# A nanobody against a tail assembly chaperone

Target, tail assembly chaperone: MTFEVPASQASIKQNQFEFKIPGERKGRSLPKMEFLPLGIRNRMAQAAKPLQAAEEAGRKPSDDELEAMGQVQLDLLERYSPGVTDALDETQLSALLVAWQEASGISVGE

Starting nanobody, numbered sequentially along the chain: DVQLQASGGGSVQAGGSLRLSCVASQNVRNFFLEGWYRQVPGSQRERVALIFLNQIFYAGSVEGRFTISRDNAKNSIYLQMNNLKPEDSAVYYCRAIGRDSYWGQGTQVTVSS

Structure prediction before any mutation:
């Protein structure tokens, strides 16, 4: 007998962020950020912590802090939408990340 | 294999202007961090200007005088340096980070009083 883990709320269509890449016939989707697995959400939070601390302290973030956030953001995009990080330029990727965050119900300290 | 080529350095009197360019050897679409750094002999390399996705950061010592910009069609970033001061004299390096991290070769900027 195998225990079946119940479907997560991330699989519900209303909890998906839908988008379309120029030139692709079919749309793509990402789970809204609040419905990502706990380990993924912890990874996002750990990368965000130093940026939040820098903002609260009035200091500019370091290269290492920015790189850590950028690598996590691109890893997550690629994990949930394979090929996207090779299909879009930096400006398009930035717009996608902003739209994904805005569609998600998570308030992250800017 | 991506290579960054920095150019546009030179000698100028205080108050003058220079424009640095950095060209990537191939169209790499997923750079998320690009910037200019400078180094005086005997010191560590310091960040001058940076584009992180759509956010731009400047060192306090150059803010208001330097402008970083990007032209994705030319695989290039630029540093417009106005109102140059002797303390801006350094070797300037460009950097780009995406899947991998890359540094350009330096270009010398010398500002005489």

Plausible as they may look, the structures and binding effects described here are all computed, and none has been measured.

## CDR3 and CDR2 along the target helices

The first mutant, p.Gly98Gln in CDR3, is predicted to be very harmful compared with the starting design, which serves as the initial reference. Binder Gly98 makes a backbone hydrogen bond to target Gln71, whereas the mutant cannot be placed on the target with confidence. Glycine may allow a close approach or a backbone shape that a larger residue does not. The reference is unchanged.

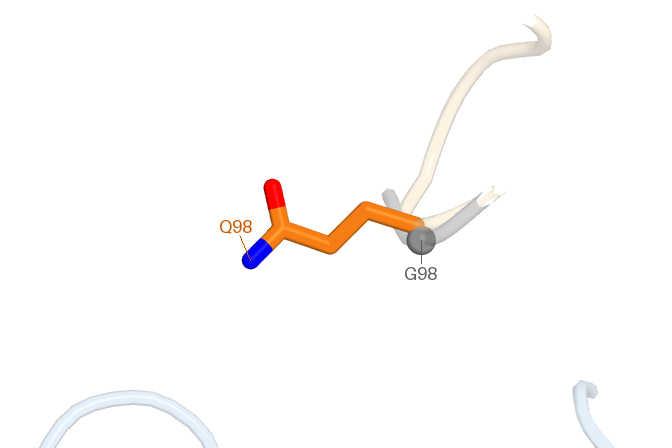
The p.Gly98Gln substitution laid onto the earlier pose, with the old side chain in gray and the new one in orange; target residues, blue in these close-ups, are too distant to appear here. The close-ups each come from a single predicted structure, whose polar contacts are dashed; the discussion ignores those that don't recur across predictions.

Two CDR2 substitutions, p.Leu53Phe and p.Phe57Tyr, are together predicted to be helpful. Binder Leu53 rests against target Ser94, while Phe53 reaches Gly70, Leu74, Glu90, Ser94 and Leu97. A broad ring plausibly suits this patch, where leucines offer nonpolar surface and a glycine leaves room. Binder Tyr57 keeps the old contact with target Pro61 and adds Leu66. This mutant cannot separate the two contributions, and both substitutions enter the reference.

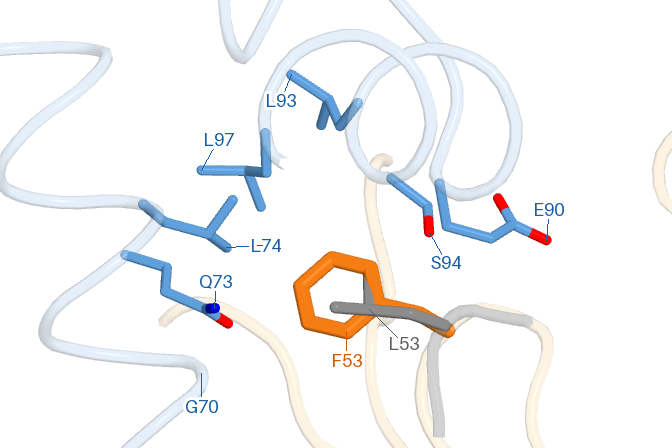
The p.Leu53Phe substitution among target Gly70, Leu74, Glu90, Ser94 and Leu97.

## CDR1 and the neighbouring CDR2 turn

In CDR1, p.Leu33Phe is also predicted to help. The binder's leucine lies against target Leu66, and the phenylalanine covers Asp63 as well. Although binder Phe32 loses its contact with target Glu67, the larger ring at 33 seems to fill the space along this helix better. Phe33 is carried forward.

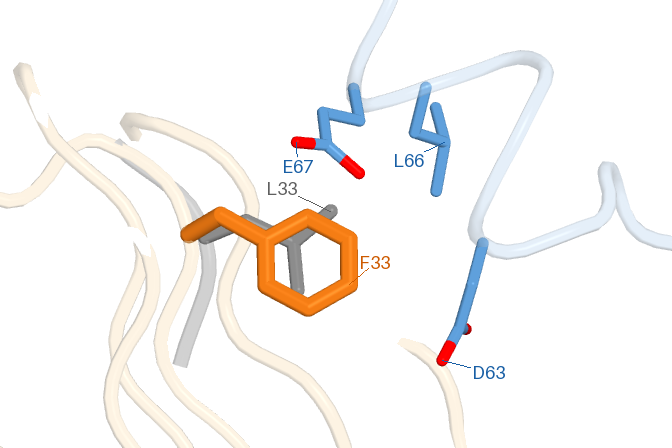
The p.Leu33Phe substitution beside target Asp63, Leu66 and Glu67.

The triple mutant p.Arg29Lys, p.Asn54Thr and p.Gln55Lys is predicted to be helpful. Binder positions 29 and 55 have no persistent contact with the target in either the current reference or the mutant. At 54, asparagine both touches target Thr91 and hydrogen-bonds to it, and threonine keeps only the packing. These contacts do not explain the gain, and no single substitution can be credited. All three join the reference.

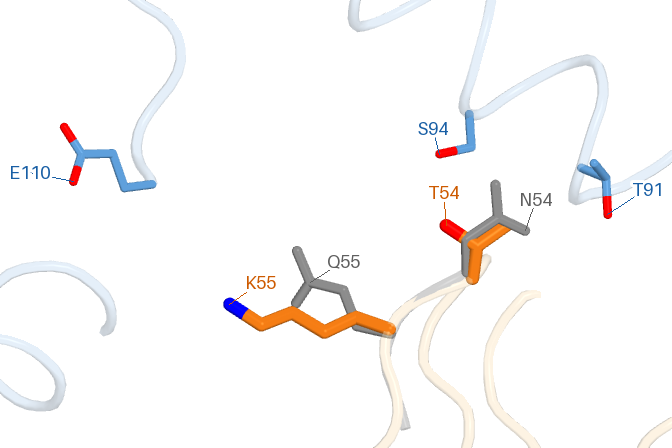
The p.Asn54Thr and p.Gln55Lys substitutions, with target Thr91, Ser94 and Glu110.

For p.Phe32Gln, the prediction is strongly harmful. The binder's Phe32 lies across target Gly70, Gln71 and Leu74, and glutamine retains only Leu74. Binder Phe52 also loses its contact with target Met69. A flexible polar side chain is probably a poor replacement for a flat ring over the exposed helix surface at Gly70, and the effect appears to spread to CDR2. Phe32 stays.

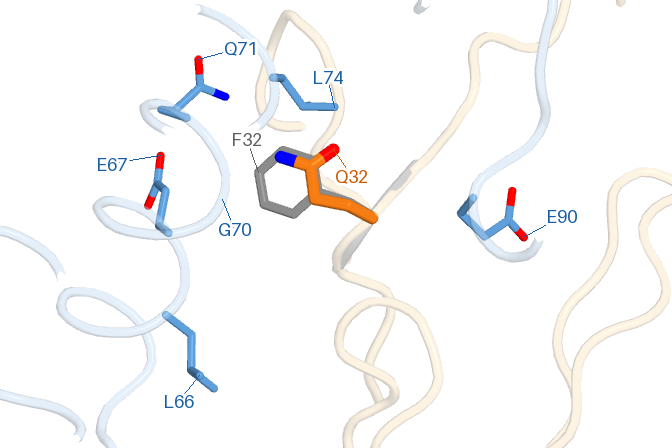
The p.Phe32Gln substitution facing target Gly70, Gln71 and Leu74.

## The loop around target Lys60, and CDR3

Combining p.Tyr57Asp with p.Ala59Arg is predicted to be harmless, with no clear gain. Binder Tyr57 sits against target Pro61 and Leu66, whereas Asp57 lies against target Lys60 and forms a salt bridge with it. Binder Ala59 only grazes that lysine, and Arg59 finds no lasting partner. Meanwhile, Lys60 loses its backbone hydrogen bond from binder Tyr58 and its salt bridge with binder Glu63. The new charge pair may simply offset what is given up. Neither substitution is kept.

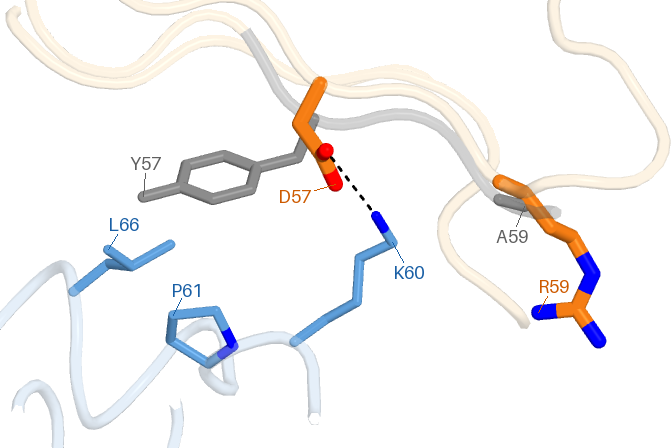
The p.Tyr57Asp and p.Ala59Arg substitutions near target Lys60, Pro61 and Leu66.

The pair p.Tyr57Trp and p.Arg99Asn is predicted to do great harm. In the reference, binder Tyr57 meets target Pro61 and Leu66, and binder Arg99 just brushes Gln71. The mutant has no reliable binding pose from which to read new contacts. Tryptophan might be too bulky, or removing the arginine might disturb CDR3 or weaken attraction to an acidic surface, but the cause cannot be assigned. The reference stands.

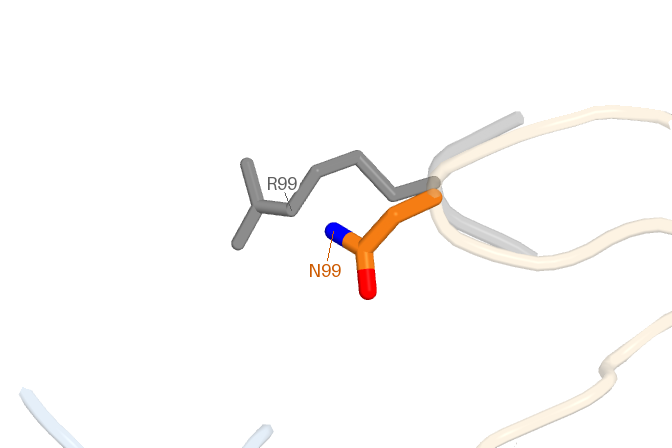
The p.Arg99Asn substitution laid onto the earlier pose, with no target residue near enough to be drawn.

Back at position 98, p.Gly98Pro is predicted to be severely harmful. The model again gives no trustworthy complex in place of the one in which binder Gly98 hydrogen-bonds to target Gln71. Proline restricts the backbone and has no amide hydrogen to donate, but glutamine has one and also fares badly. An explanation that fits both is that this position needs the small size or conformational freedom of glycine, which is retained.

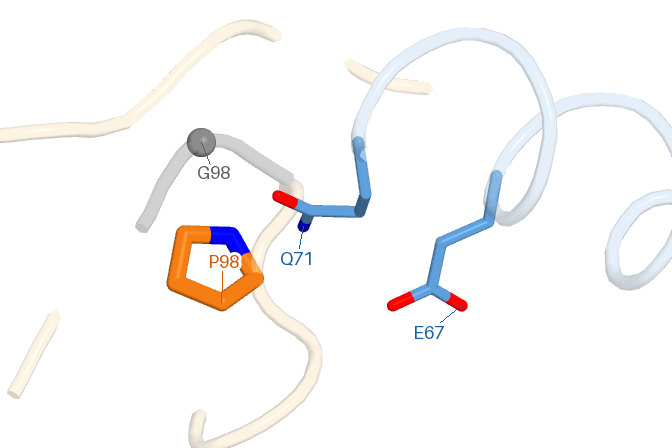
The p.Gly98Pro substitution laid onto the earlier pose, near target Glu67 and Gln71.

## The CDR2 side chains

A mutant carrying p.Phe52Tyr, p.Phe53His and p.Tyr58Gln is predicted to be harmful. Binder Phe52 packs against target Leu66, Met69 and Gly70, while Tyr52 keeps the Leu66 packing and hydrogen-bonds to the backbone of Leu66 and Gly70. Binder His53 hydrogen-bonds to target Gln73 and Ser94, but of the broad patch under Phe53 it covers only Ser94. Binder Gln58 preserves the backbone bond to target Lys60, as befits a contact made by the main chain.

Elsewhere, the salt bridge from binder Glu63 to target Lys60 disappears, as does a hydrogen bond from binder Asn72 to target Glu90. The new hydrogen bonds apparently fail to repay the lost contacts, though the blame cannot be divided among the three substitutions. None is adopted.

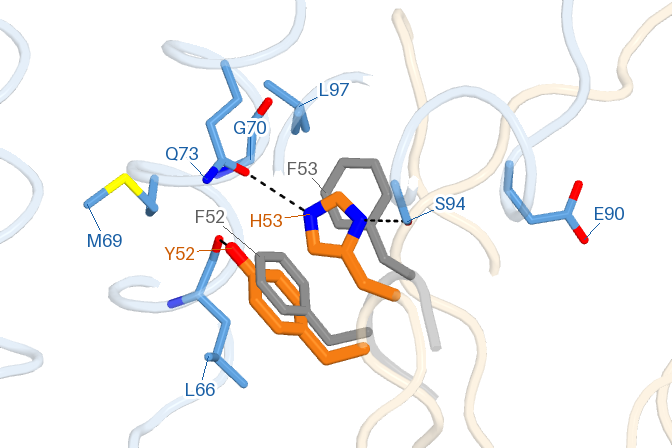
The p.Phe53His and p.Phe52Tyr substitutions, with target Leu66, Met69, Gly70, Gln73 and Ser94.

On its own, the reversion p.Phe53Leu is predicted to be harmful. Where the binder's ring packs against target Gly70, Leu74, Glu90, Ser94 and Leu97, leucine only skims Gln73, Glu90, Ser94 and Leu97. Both side chains are nonpolar, so reach and shape are the likely difference. This isolates position 53 and suggests that Phe53 contributed to the earlier gain alongside Tyr57. The reference keeps it.

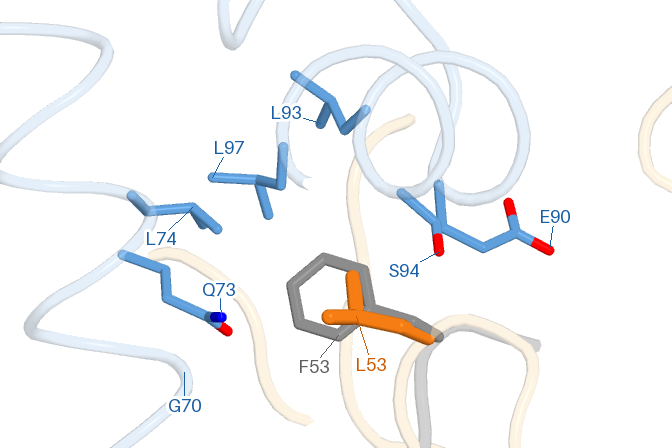
The p.Phe53Leu substitution among target Gly70, Gln73, Leu74, Glu90, Ser94 and Leu97.

The substitution p.Tyr57Gln is predicted to be harmless, leaving the design about level with the reference. The tyrosine's packing against target Pro61 and Leu66 gives way to faint contact with Lys60 and Pro61, and binder Glu63 loses its salt bridge to target Lys60. Taken with the Asp57 mutant, this suggests that neither the ring nor that salt bridge matters much. With nothing gained, Tyr57 remains.

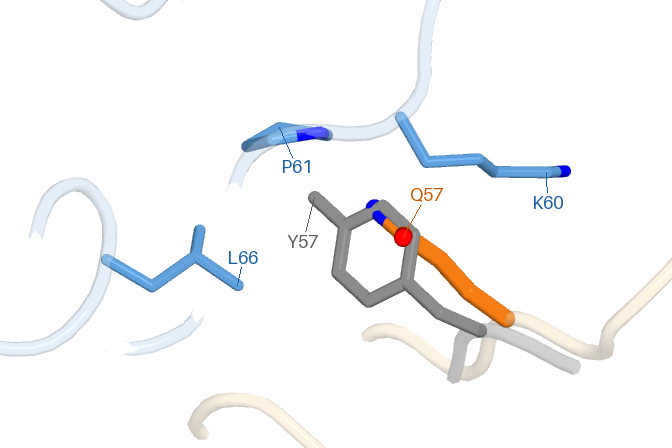
The p.Tyr57Gln substitution beside target Lys60, Pro61 and Leu66.

With p.Phe53Asn, the predicted effect is harmful. Binder Asn53 hydrogen-bonds to target Gln73 and still touches Ser94, but it gives up Gly70, Leu74, Glu90 and Leu97. The bond from binder Asn72 to target Glu90 is lost too. As with leucine and histidine, a smaller side chain leaves the target's leucines less covered, and a polar contact does not seem to compensate. Phe53 is retained.

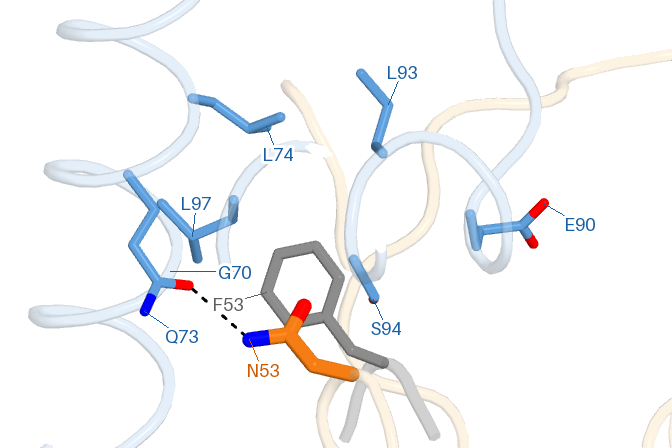
The p.Phe53Asn substitution with target Gln73, Ser94, Leu74 and Leu97.

## CDR1 around target Glu90

The charge reversal p.Glu34Lys is predicted to be helpful. Binder Glu34 sits close to target Glu90, so that two negative charges face each other, whereas Lys34 forms a salt bridge with it. Turning repulsion into attraction is the likely source of the gain. Nearby, the binder's framework Arg70 stops packing against Glu90 and gains a hydrogen bond to target Thr91. This mutant becomes the reference.

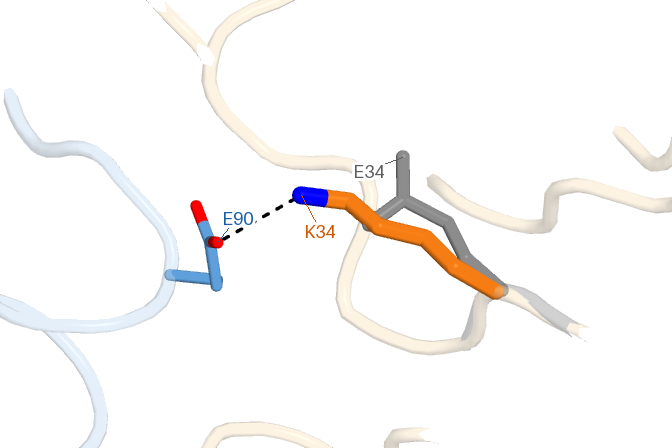
The p.Glu34Lys substitution next to target Glu90.

At position 31, p.Phe31Val is predicted to be harmless but no improvement. Both the old and the new binder side chain make only marginal contact with target Glu90. Binder Arg70 regains its packing against that glutamate. Binder Lys29, which touches the target in the current reference, loses its contact with Asp89 and its backbone bond with Glu90, and binder Asn30 loses a hydrogen bond to the backbone of target Thr85. These shifts have little net effect, and the substitution is not kept.

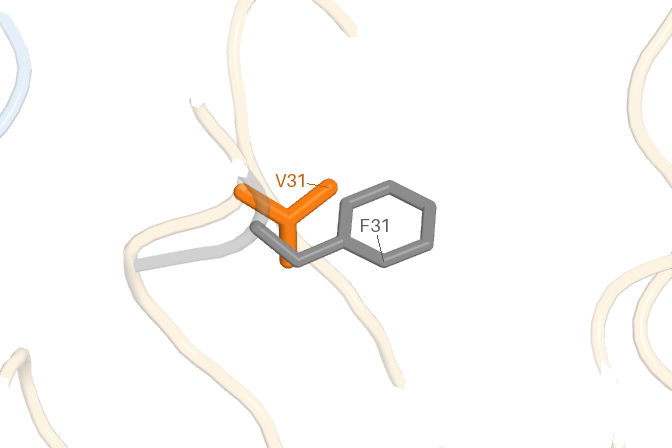
The p.Phe31Val substitution, with no target residue close enough to be shown.

A polar residue at the same site, p.Phe31Asn, is likewise predicted to be harmless. Like the phenylalanine, binder Asn31 hardly reaches target Glu90. Binder Lys29 again loses its contacts with target Asp89 and Glu90, while binder Phe32 picks up target Glu67. Tolerance of aromatic, branched and polar residues suggests that position 31 is peripheral. The reference does not change.

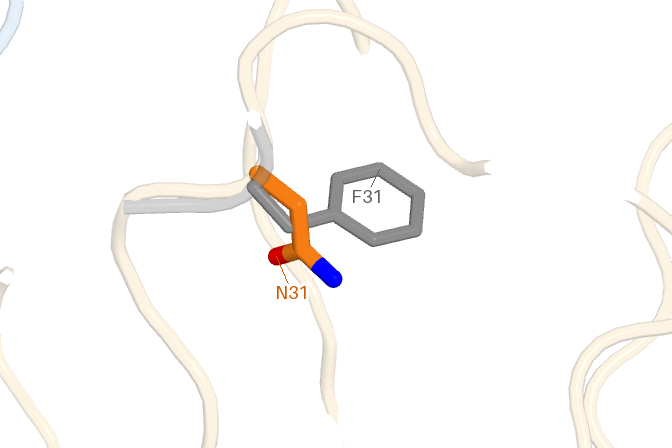
The p.Phe31Asn substitution, drawn without target residues because none lies close enough.

## The helix around target Leu66 and Glu67

Together, p.Phe33Leu, p.Phe52Gly and p.Ala59Gly are predicted to be very harmful. Binder Leu33 touches target Leu66 and Glu67 in place of Asp63 and Leu66. Binder Gly52 keeps none of the ring's packing against target Leu66, Met69 and Gly70, and position 59 grazes target Lys60 as before.

Binder Phe32, Lys34 and Phe53 gain packing with target Glu67, Glu90 and Gln73, respectively, while binder Asn30 and Thr54 let go of target Thr85 and Thr91. The gap left at 52 is a plausible cause of the decline, but it is not tested alone, and Leu33 has already compared poorly with phenylalanine. All three substitutions are discarded.

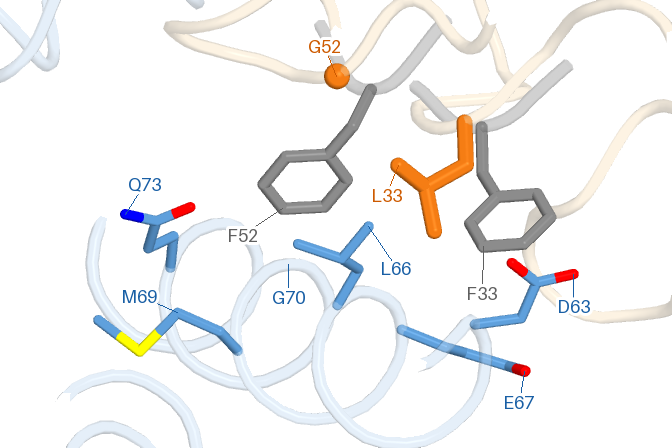
The p.Phe33Leu and p.Phe52Gly substitutions along target Asp63, Leu66, Glu67, Met69 and Gly70.

In CDR3, p.Ile97Gln is predicted to be harmful. Both binder side chains pack against target Glu67, and in the mutant binder Arg95 even gains a salt bridge to it, so the contacts do not account for the loss. The branched, nonpolar isoleucine may fit better or help to shape the loop. Ile97 stays.

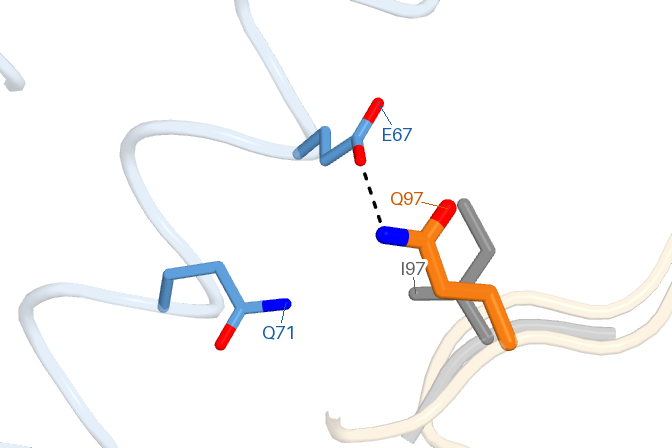
The p.Ile97Gln substitution near target Glu67 and Gln71.

## The interface as a whole

The best design is the reference established by p.Glu34Lys, which also carries p.Arg29Lys, p.Leu33Phe, p.Leu53Phe, p.Asn54Thr, p.Gln55Lys and p.Phe57Tyr. It is predicted to be far better than the starting nanobody, and its interface is modelled with confidence.

Final sequence: DVQLQASGGGSVQAGGSLRLSCVASQNVKNFFFKGWYRQVPGSQRERVALIFFTKIYYAGSVEGRFTISRDNAKNSIYLQMNNLKPEDSAVYYCRAIGRDSYWGQGTQVTVSS

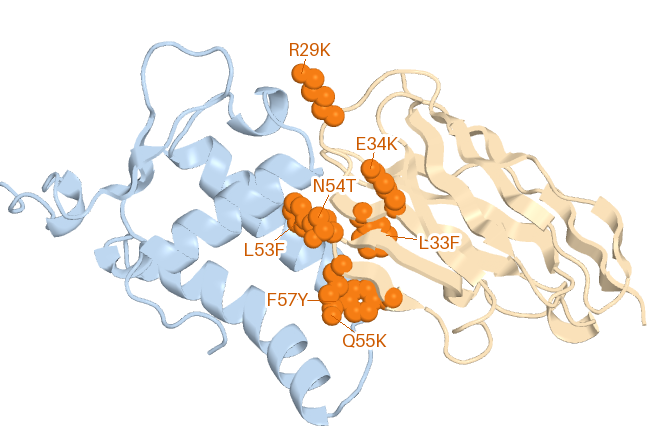
The whole final complex, with the target in pale blue, the binder in pale orange and the side chains that differ from the start as orange spheres.

The predictions favor aromatic coverage of the target's helices. Binder Phe33 and Phe52 share Leu66, Phe32 and Phe52 lie over Gly70, and Phe53 spans Leu74 and the Glu90, Ser94 and Leu97 patch. Phenylalanine is supported by single substitutions at 32, 33 and 53, and at 52 only by combined mutants.

They also favor positive charge opposite the target's acidic residues, most clearly binder Lys34 at Glu90. Binder Arg70 and Asn72 meet the same glutamate, and binder Arg47, Arg95 and Tyr37 engage target Asp63, although none of these is varied. In CDR3, the preference is for glycine at 98, bonded to target Gln71, and isoleucine over glutamine at 97. Binder position 31 is permissive, and 57 accepts smaller polar residues.

The changes to avoid, according to the predictions, are a negative charge facing target Glu90, replacement of binder Gly98, the pairing of Trp57 with Asn99, and smaller or more polar residues in place of the central phenylalanines, even when they bring new hydrogen bonds.